Our target was the ribonuclease VapC, from an unclassified member of Candidatus Bathyarchaeota. The site was a surface of helices and loops, where hydrophobic side chains lay among charged ones and stretches of accessible backbone.

The target had this sequence: MRRGSIFVDTNAVVWYLKGKPDVVNLLDGYERLCSNIVVFLETLHVYRRALLRTGMRLNLEPIVEFFQAVTLLPVEPISLEEIVKVIVDYNLLPNDALIAITCRYYGIDTIVSLDEDFRRVPWLTVVP

The starting minibinder, 79 residues long, read: GEEEYVETGEDFFDEYEEELEEIAEKEGVNLKLRRDFLIRLLSPSFESSEEYRRNPKEFLKAFEDVLDVLFGEKYLRRR

Folding the sequences together gives this model.
Amino acid sequence: MRRGSIFVDTNAVVWYLKGKPDVVNLLDGYERLCSNIVVFLETLHVYRRALLRTGMRLNLEPIVEFFQAVTLLPVEPISLEEIVKVIVDYNLLPNDALIAITCRYYGIDTIVSLDEDFRRVPWLTVVP
Amino acid sequence: GEEEYVETGEDFFDEYEEELEEIAEKEGVNLKLRRDFLIRLLSPSFESSEEYRRNPKEFLKAFEDVLDVLFGEKYLRRR
């Protein structure tokens, strides 16, 4: 039996891509994996950092294919005041606040993340 | 005949499978599950370098460095 939708944060994408069995198995239990442009850009930055630090030319097509295979949630209506409030209320990094707001807007109550900061957000359950 | 020349990323992964599995395990990377992903990711770096193709063992360190930056715990923590 598969559960509904789950939002996949940047560090969870990286864990998935390294093949961490518990993350791979967890995500397989959901009917729909969701993410967004913020997570995509953060993931690309991780790989660009590898280029800068190592000088290696990396093929990013597999990363694009991953994000094409998940449900990439459109940008919701933006409230700058709401973003600031979520940052302040829950002591979040700006991108995390936006991710939390995106999850609320689309009714996604579960996020896969290594980031303990999301546990401060009352409308999210953080897995694992 | 006896030279170490390796032409493709896939051949590199075949020739050095044991060494690559040791490196991947140290970095927490499941090489069995992600072999094709890693070959695709890294082949341009290997195949564009005549030096690596002539001295493929030198690419083992490059492989390790990339995995550390991509998957190392200090780079996954946003702090």

All the structures were modeled rather than measured, so take every effect on binding as a prediction.

In the starting complex, binder helix 2 laid F37 against target L17, P62 and I63, and L41 against target Y47 and L58. Helix 4 set L70 on target V46, Y47 and A50, while arginines in the binder's tail reached acidic target residues. Each mutant was compared with the best design up to that point, which I'll call the parent sequence.

The first mutant combined F37I and L70F, and it ranked far worse than the parent sequence. On helix 2, isoleucine still reached target P62 but let go of L17 and I63. On helix 4, phenylalanine met the same target residues as leucine had: V46, Y47 and A50. Perhaps one position was underfilled and the other crowded, but this pair could not separate those effects.

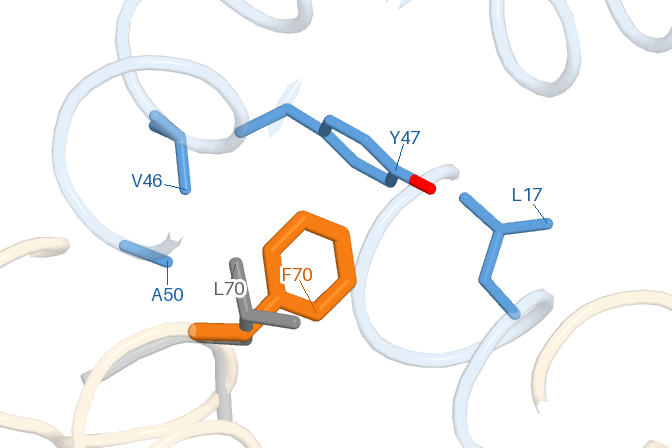
Binder replacement L70F is shown with the old side chain in gray, the new one in orange, and target L17, V46, Y47 and A50 in blue. Only one of the repeated predictions is pictured each time, with dashes for its possible hydrogen bonds; the description keeps to bonds found in a majority of the models.

S45A, farther along helix 2, ranked about the same. Serine had rested against target M56 and hydrogen-bonded to the backbone of target R57. Alanine kept only the M56 contact. Those hydrogen bonds apparently added little, possibly because water could satisfy the same groups. The parent sequence kept its serine.

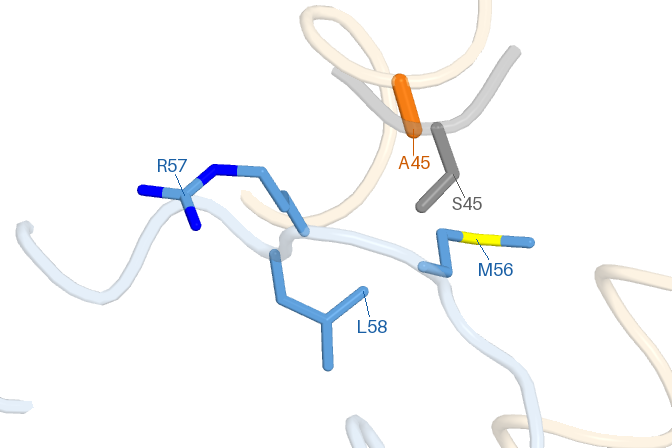
Binder S45A appears beside target M56, R57 and L58.

With R78H, in the binder's tail, the ranking hardly moved. Arginine had formed salt bridges with target D9, E42 and D96, whereas histidine found no lasting partner. Salt bridges can look impressive in a model, but the cost of shedding water and holding a tail still may cancel their benefit. The replacement was not carried forward.

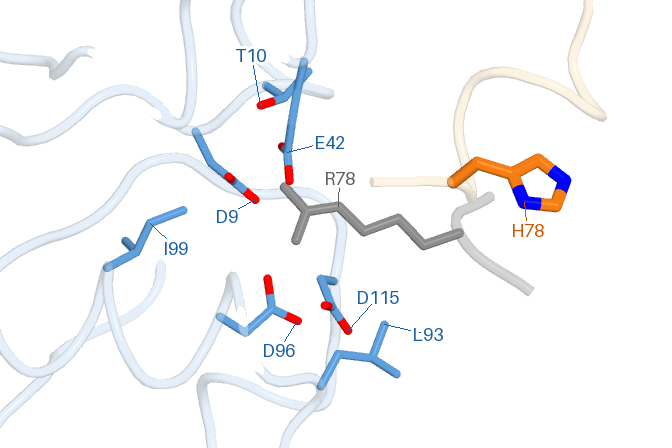
Binder R78H is drawn with target residues including D9, E42, D96 and D115.

L41R ranked far worse. This leucine on helix 2 had nestled against target Y47 and L58, with a backbone hydrogen bond to target N59. With arginine there, the binder could not be placed reliably, so I can't describe new contacts. A likely explanation is that a charged group was poorly suited to such hydrophobic surroundings.

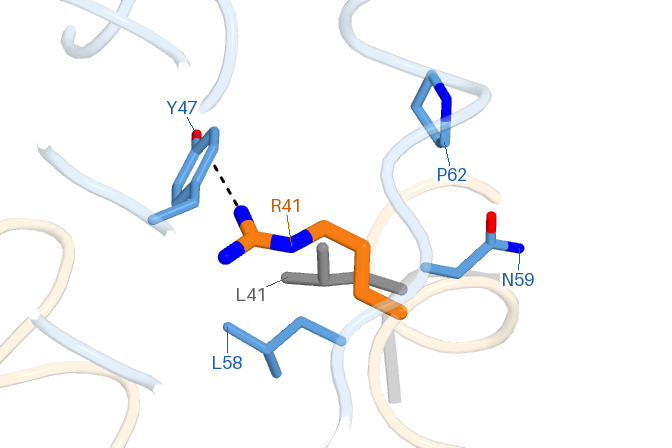
Binder L41R is shown with target Y47, L58, N59 and P62.

Pairing L41S with L70Q gave a mutant that ranked far worse as well. Both leucines had leaned on target Y47 and its neighbors. Now the serine only grazed target N59 and P62, and the glutamine only brushed target V14 and V46. Losing nonpolar surface from both helices probably loosened the center of the interface, although each replacement's share was unknown.

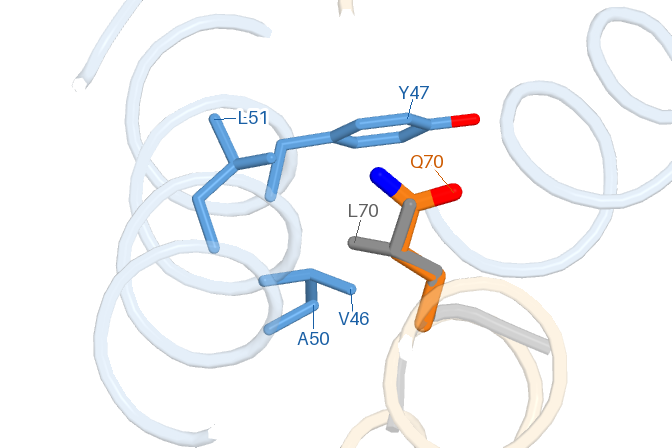
Binder L70Q appears with target V46, Y47, A50 and L51.

Next came L41E, which ranked far worse than the parent sequence. Where leucine had fitted against target Y47 and L58, glutamate left the binder without a dependable position. Since both positive and negative charge had now fared badly here, the trouble seemed to be the burial of a charge of either sign in place of a hydrocarbon.

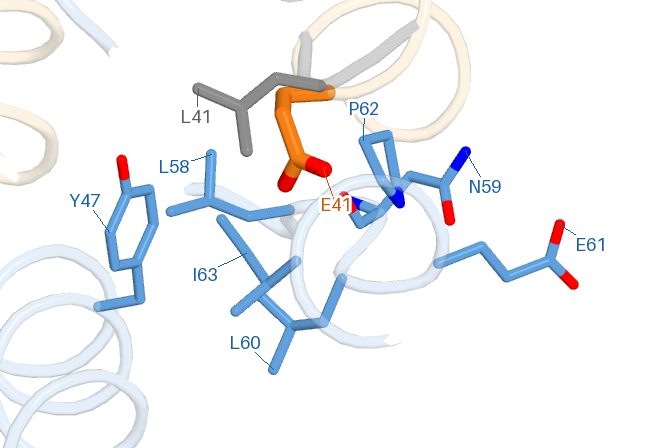
The binder's L41E variant is overlaid on the earlier design's pose, near target Y47 and L58 through I63.

The mutant carrying L41W and V66S also ranked far worse. In the parent sequence, L41 had covered target Y47 and L58, and V66, on helix 4, had covered target T54 and M56. The mutant's placement was too uncertain to read. Tryptophan may have been too bulky despite being hydrophobic, or serine may have given up useful packing, or both.

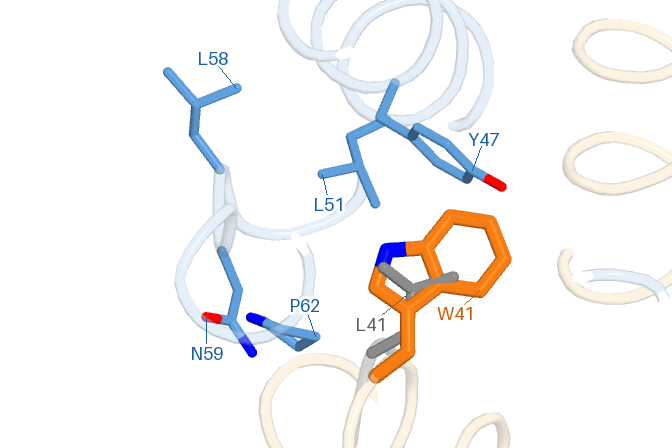
Binder L41W is drawn among target Y47, L51, L58, N59 and P62.

G28S, in the loop after binder helix 1, left the ranking essentially unchanged. Glycine and serine alike only skimmed target K18. Nearby, binder E27 gained a backbone hydrogen bond to that lysine, while some packing on target Y47 and M56 disappeared. This peripheral position seemed to have room for a small side chain, and the starting design remained the parent sequence.

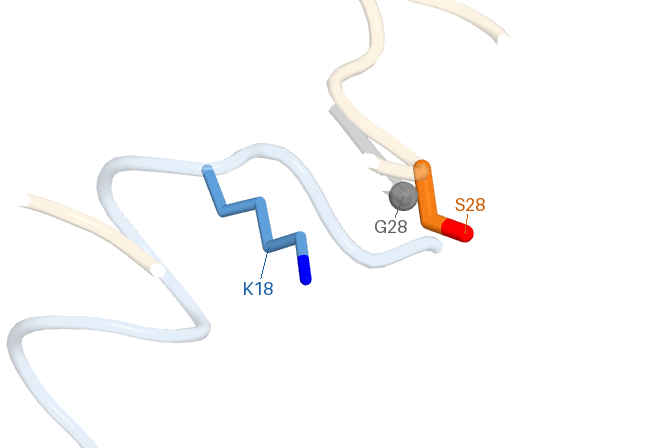
Binder G28S is shown next to target K18.

Together, L70K and L76Y ranked worse. Lysine on helix 4 held none of leucine's contacts with target V46, Y47 and A50. On helix 5, L76 had lain against target V14 and W15, but tyrosine merely brushed target H45. The whole binder shifted, too. A charge at position 70 was a plausible cause, though the tyrosine could have contributed.

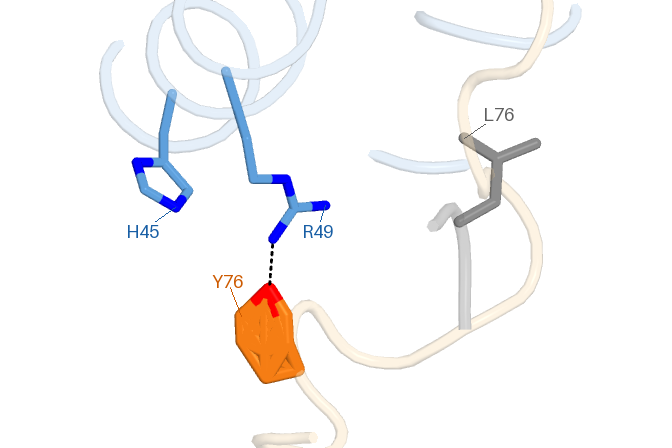
Binder L76Y appears near target H45 and R49, with the old binder superimposed on the new pose.

Together, L38Y and L76A ranked better. On helix 2, L38 had lacked a stable partner, and tyrosine lightly touched target L17 and K18. On helix 5, alanine gave up leucine's packing on target V14 and W15. Elsewhere, binder L41 traded its contacts with target L58 and N59 for L51 and P62, and binder L42 reached target M56. That repacking may explain the gain better than the replaced side chains' own contacts, but neither replacement was tested alone. Both were carried forward in the new parent sequence.

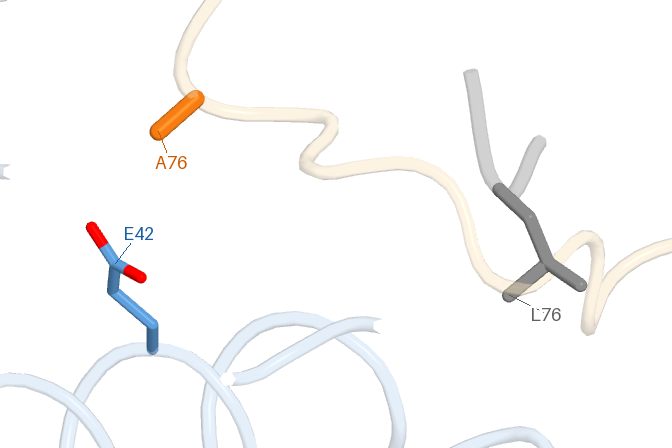
Binder L76A appears near target E42, with the old binder superimposed on the new pose.

Against this new parent sequence, R40K ranked about level. On helix 2, arginine had made a backbone hydrogen bond to target N59 and a salt bridge with target E65, and lysine reproduced both. Either long, positively charged side chain evidently served, and arginine stayed.

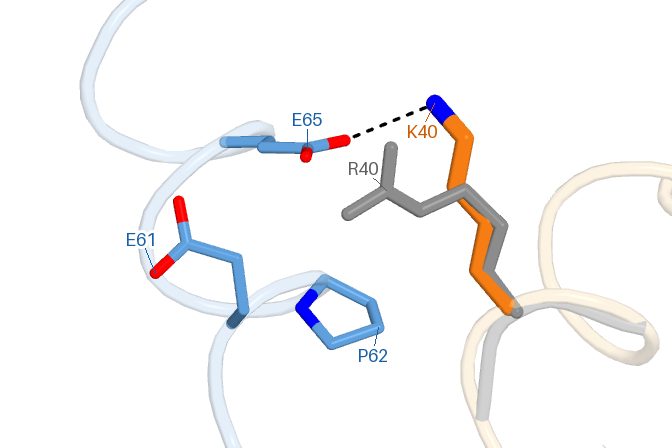
Binder R40K is drawn with target E61, P62 and E65.

N30I, in the loop leading into binder helix 2, ranked far worse. Asparagine had only grazed target G19, while isoleucine settled against target P21, and binder L41 lost touch with target P62. These modest changes did not explain so large a drop. Asparagine adopts turn conformations that a beta-branched residue resists, so isoleucine may have strained the loop.

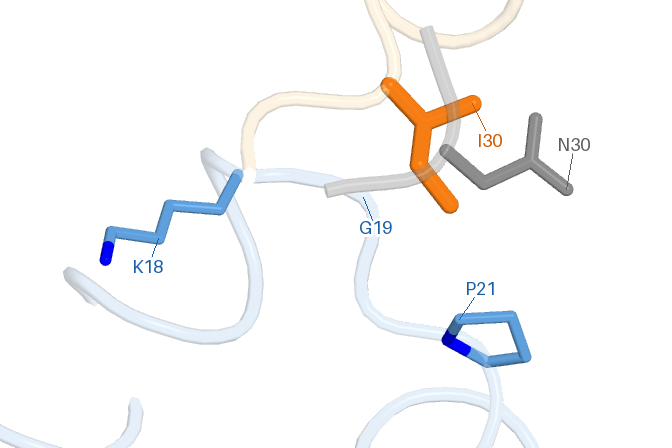
Binder N30I is shown beside target K18, G19 and P21.

When R40L was combined with L70F, the mutant ranked far worse. Leucine at 40 kept the backbone bond to target N59 and lay against P62, but the salt bridge to target E65 was gone. Phenylalanine at 70 held target V46 while losing Y47 and A50. L70F had now appeared in two large setbacks, which made its bulk suspect, although the lost charge could also have mattered here.

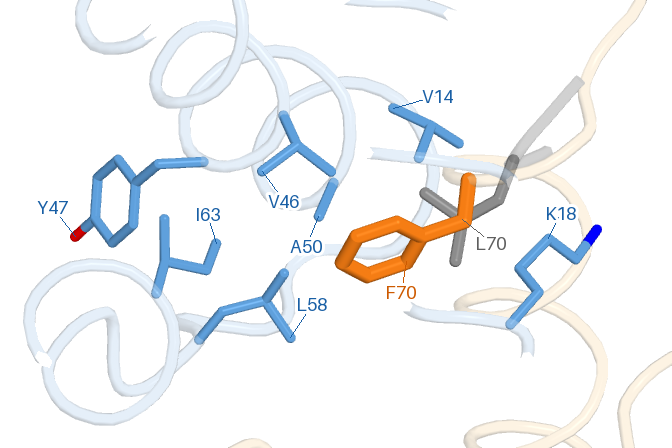
Binder L70F appears among target residues including V14, V46, Y47 and A50.

On its own, F37E ranked worse. The ring on helix 2 had spanned target L17, Y47, P62 and I63, and glutamate made no persistent contact with the target. That patch presumably favored a broad nonpolar face and offered a carboxylate little in return for leaving water.

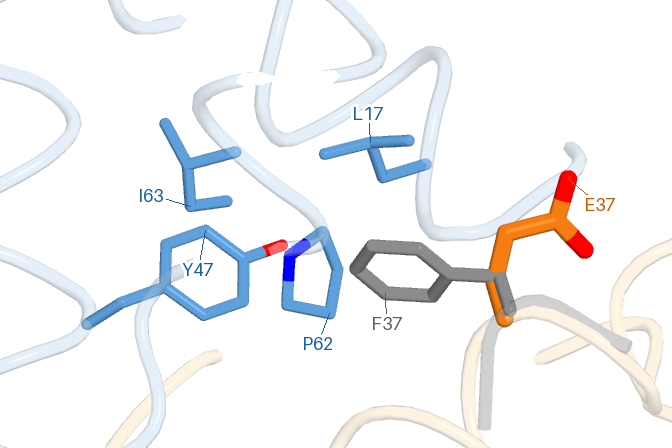
Binder F37E is drawn with target L17, Y47, P62 and I63.

For N30D, the ranking was much the same as for the parent sequence. Asparagine's light touch on target G19 became a hydrogen bond between backbones, and binder R34 regained a bond to the backbone of target L17. Aspartate resembles asparagine in size and turn preference, so its tolerance, set beside the isoleucine result, suggested that loop shape mattered here. Asparagine was retained.

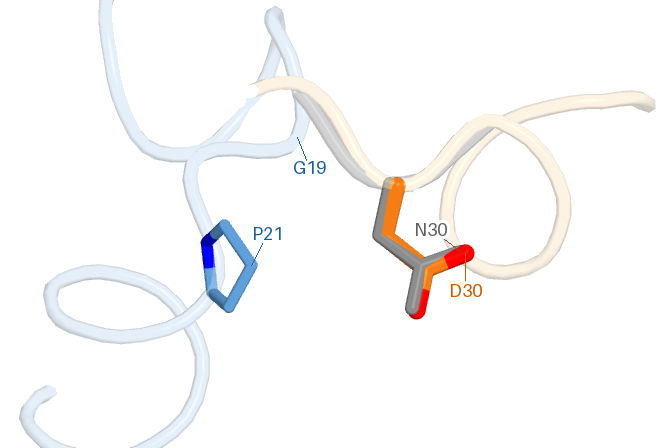
Binder N30D is shown near target G19 and P21.

E27H, on binder helix 1, ranked better and was kept. Glutamate had made no consistent contact with the target, whereas histidine formed a backbone hydrogen bond to target K18. That may have helped secure the edge of the interface. But a similar bond had appeared in the G28S mutant with no net gain, so the bond alone may not be the explanation.

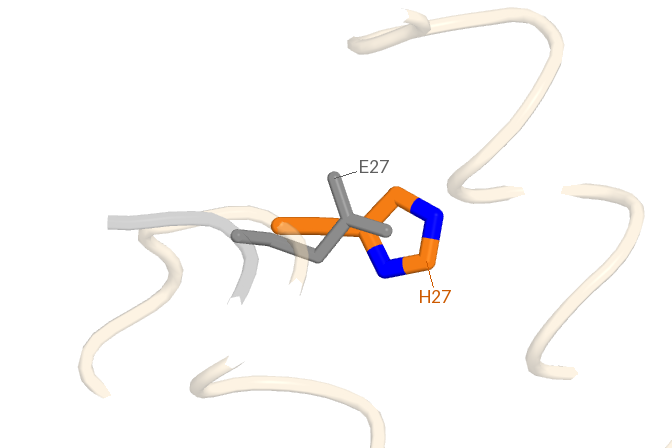
Binder E27H is shown with no target residue close enough to be drawn.

The best design overall therefore carried E27H, L38Y and L76A. It ranked better than the starting design, and its interface was predicted with confidence.

Its sequence was: GEEEYVETGEDFFDEYEEELEEIAEKHGVNLKLRRDFYIRLLSPSFESSEEYRRNPKEFLKAFEDVLDVLFGEKYARRR

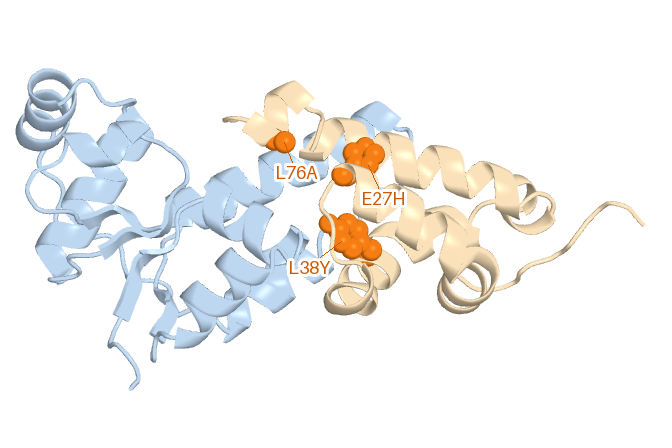
The whole final complex is shown with the target in pale blue, the binder in pale orange, and the side chains that differ from the start as orange spheres.

So what did this target want from a binder? The predictions favored a hydrophobic center, with binder F37, L41 and L70 gathered around target Y47. That meant an aromatic ring at 37 and medium-sized aliphatic side chains at 41 and 70. The clearest things to avoid were either charge at 41 and a negative charge at 37. Polar or aromatic replacements at 41 and 70, and lysine at 70, also ranked worse or far worse, though always alongside another replacement.

Around that center, the predictions favored a compact, turn-friendly asparagine or aspartate at binder position 30, and strongly disfavored isoleucine. They accepted arginine or lysine at 40, facing target E65. They preferred histidine to glutamate at 27, and favored tyrosine at 38 with alanine at 76 as a pair. The polar contacts of binder S45 and R78 could each be given up at little predicted cost. On this evidence, the favored approach was to preserve the size and nonpolar character of the central side chains and look for gains at the rim.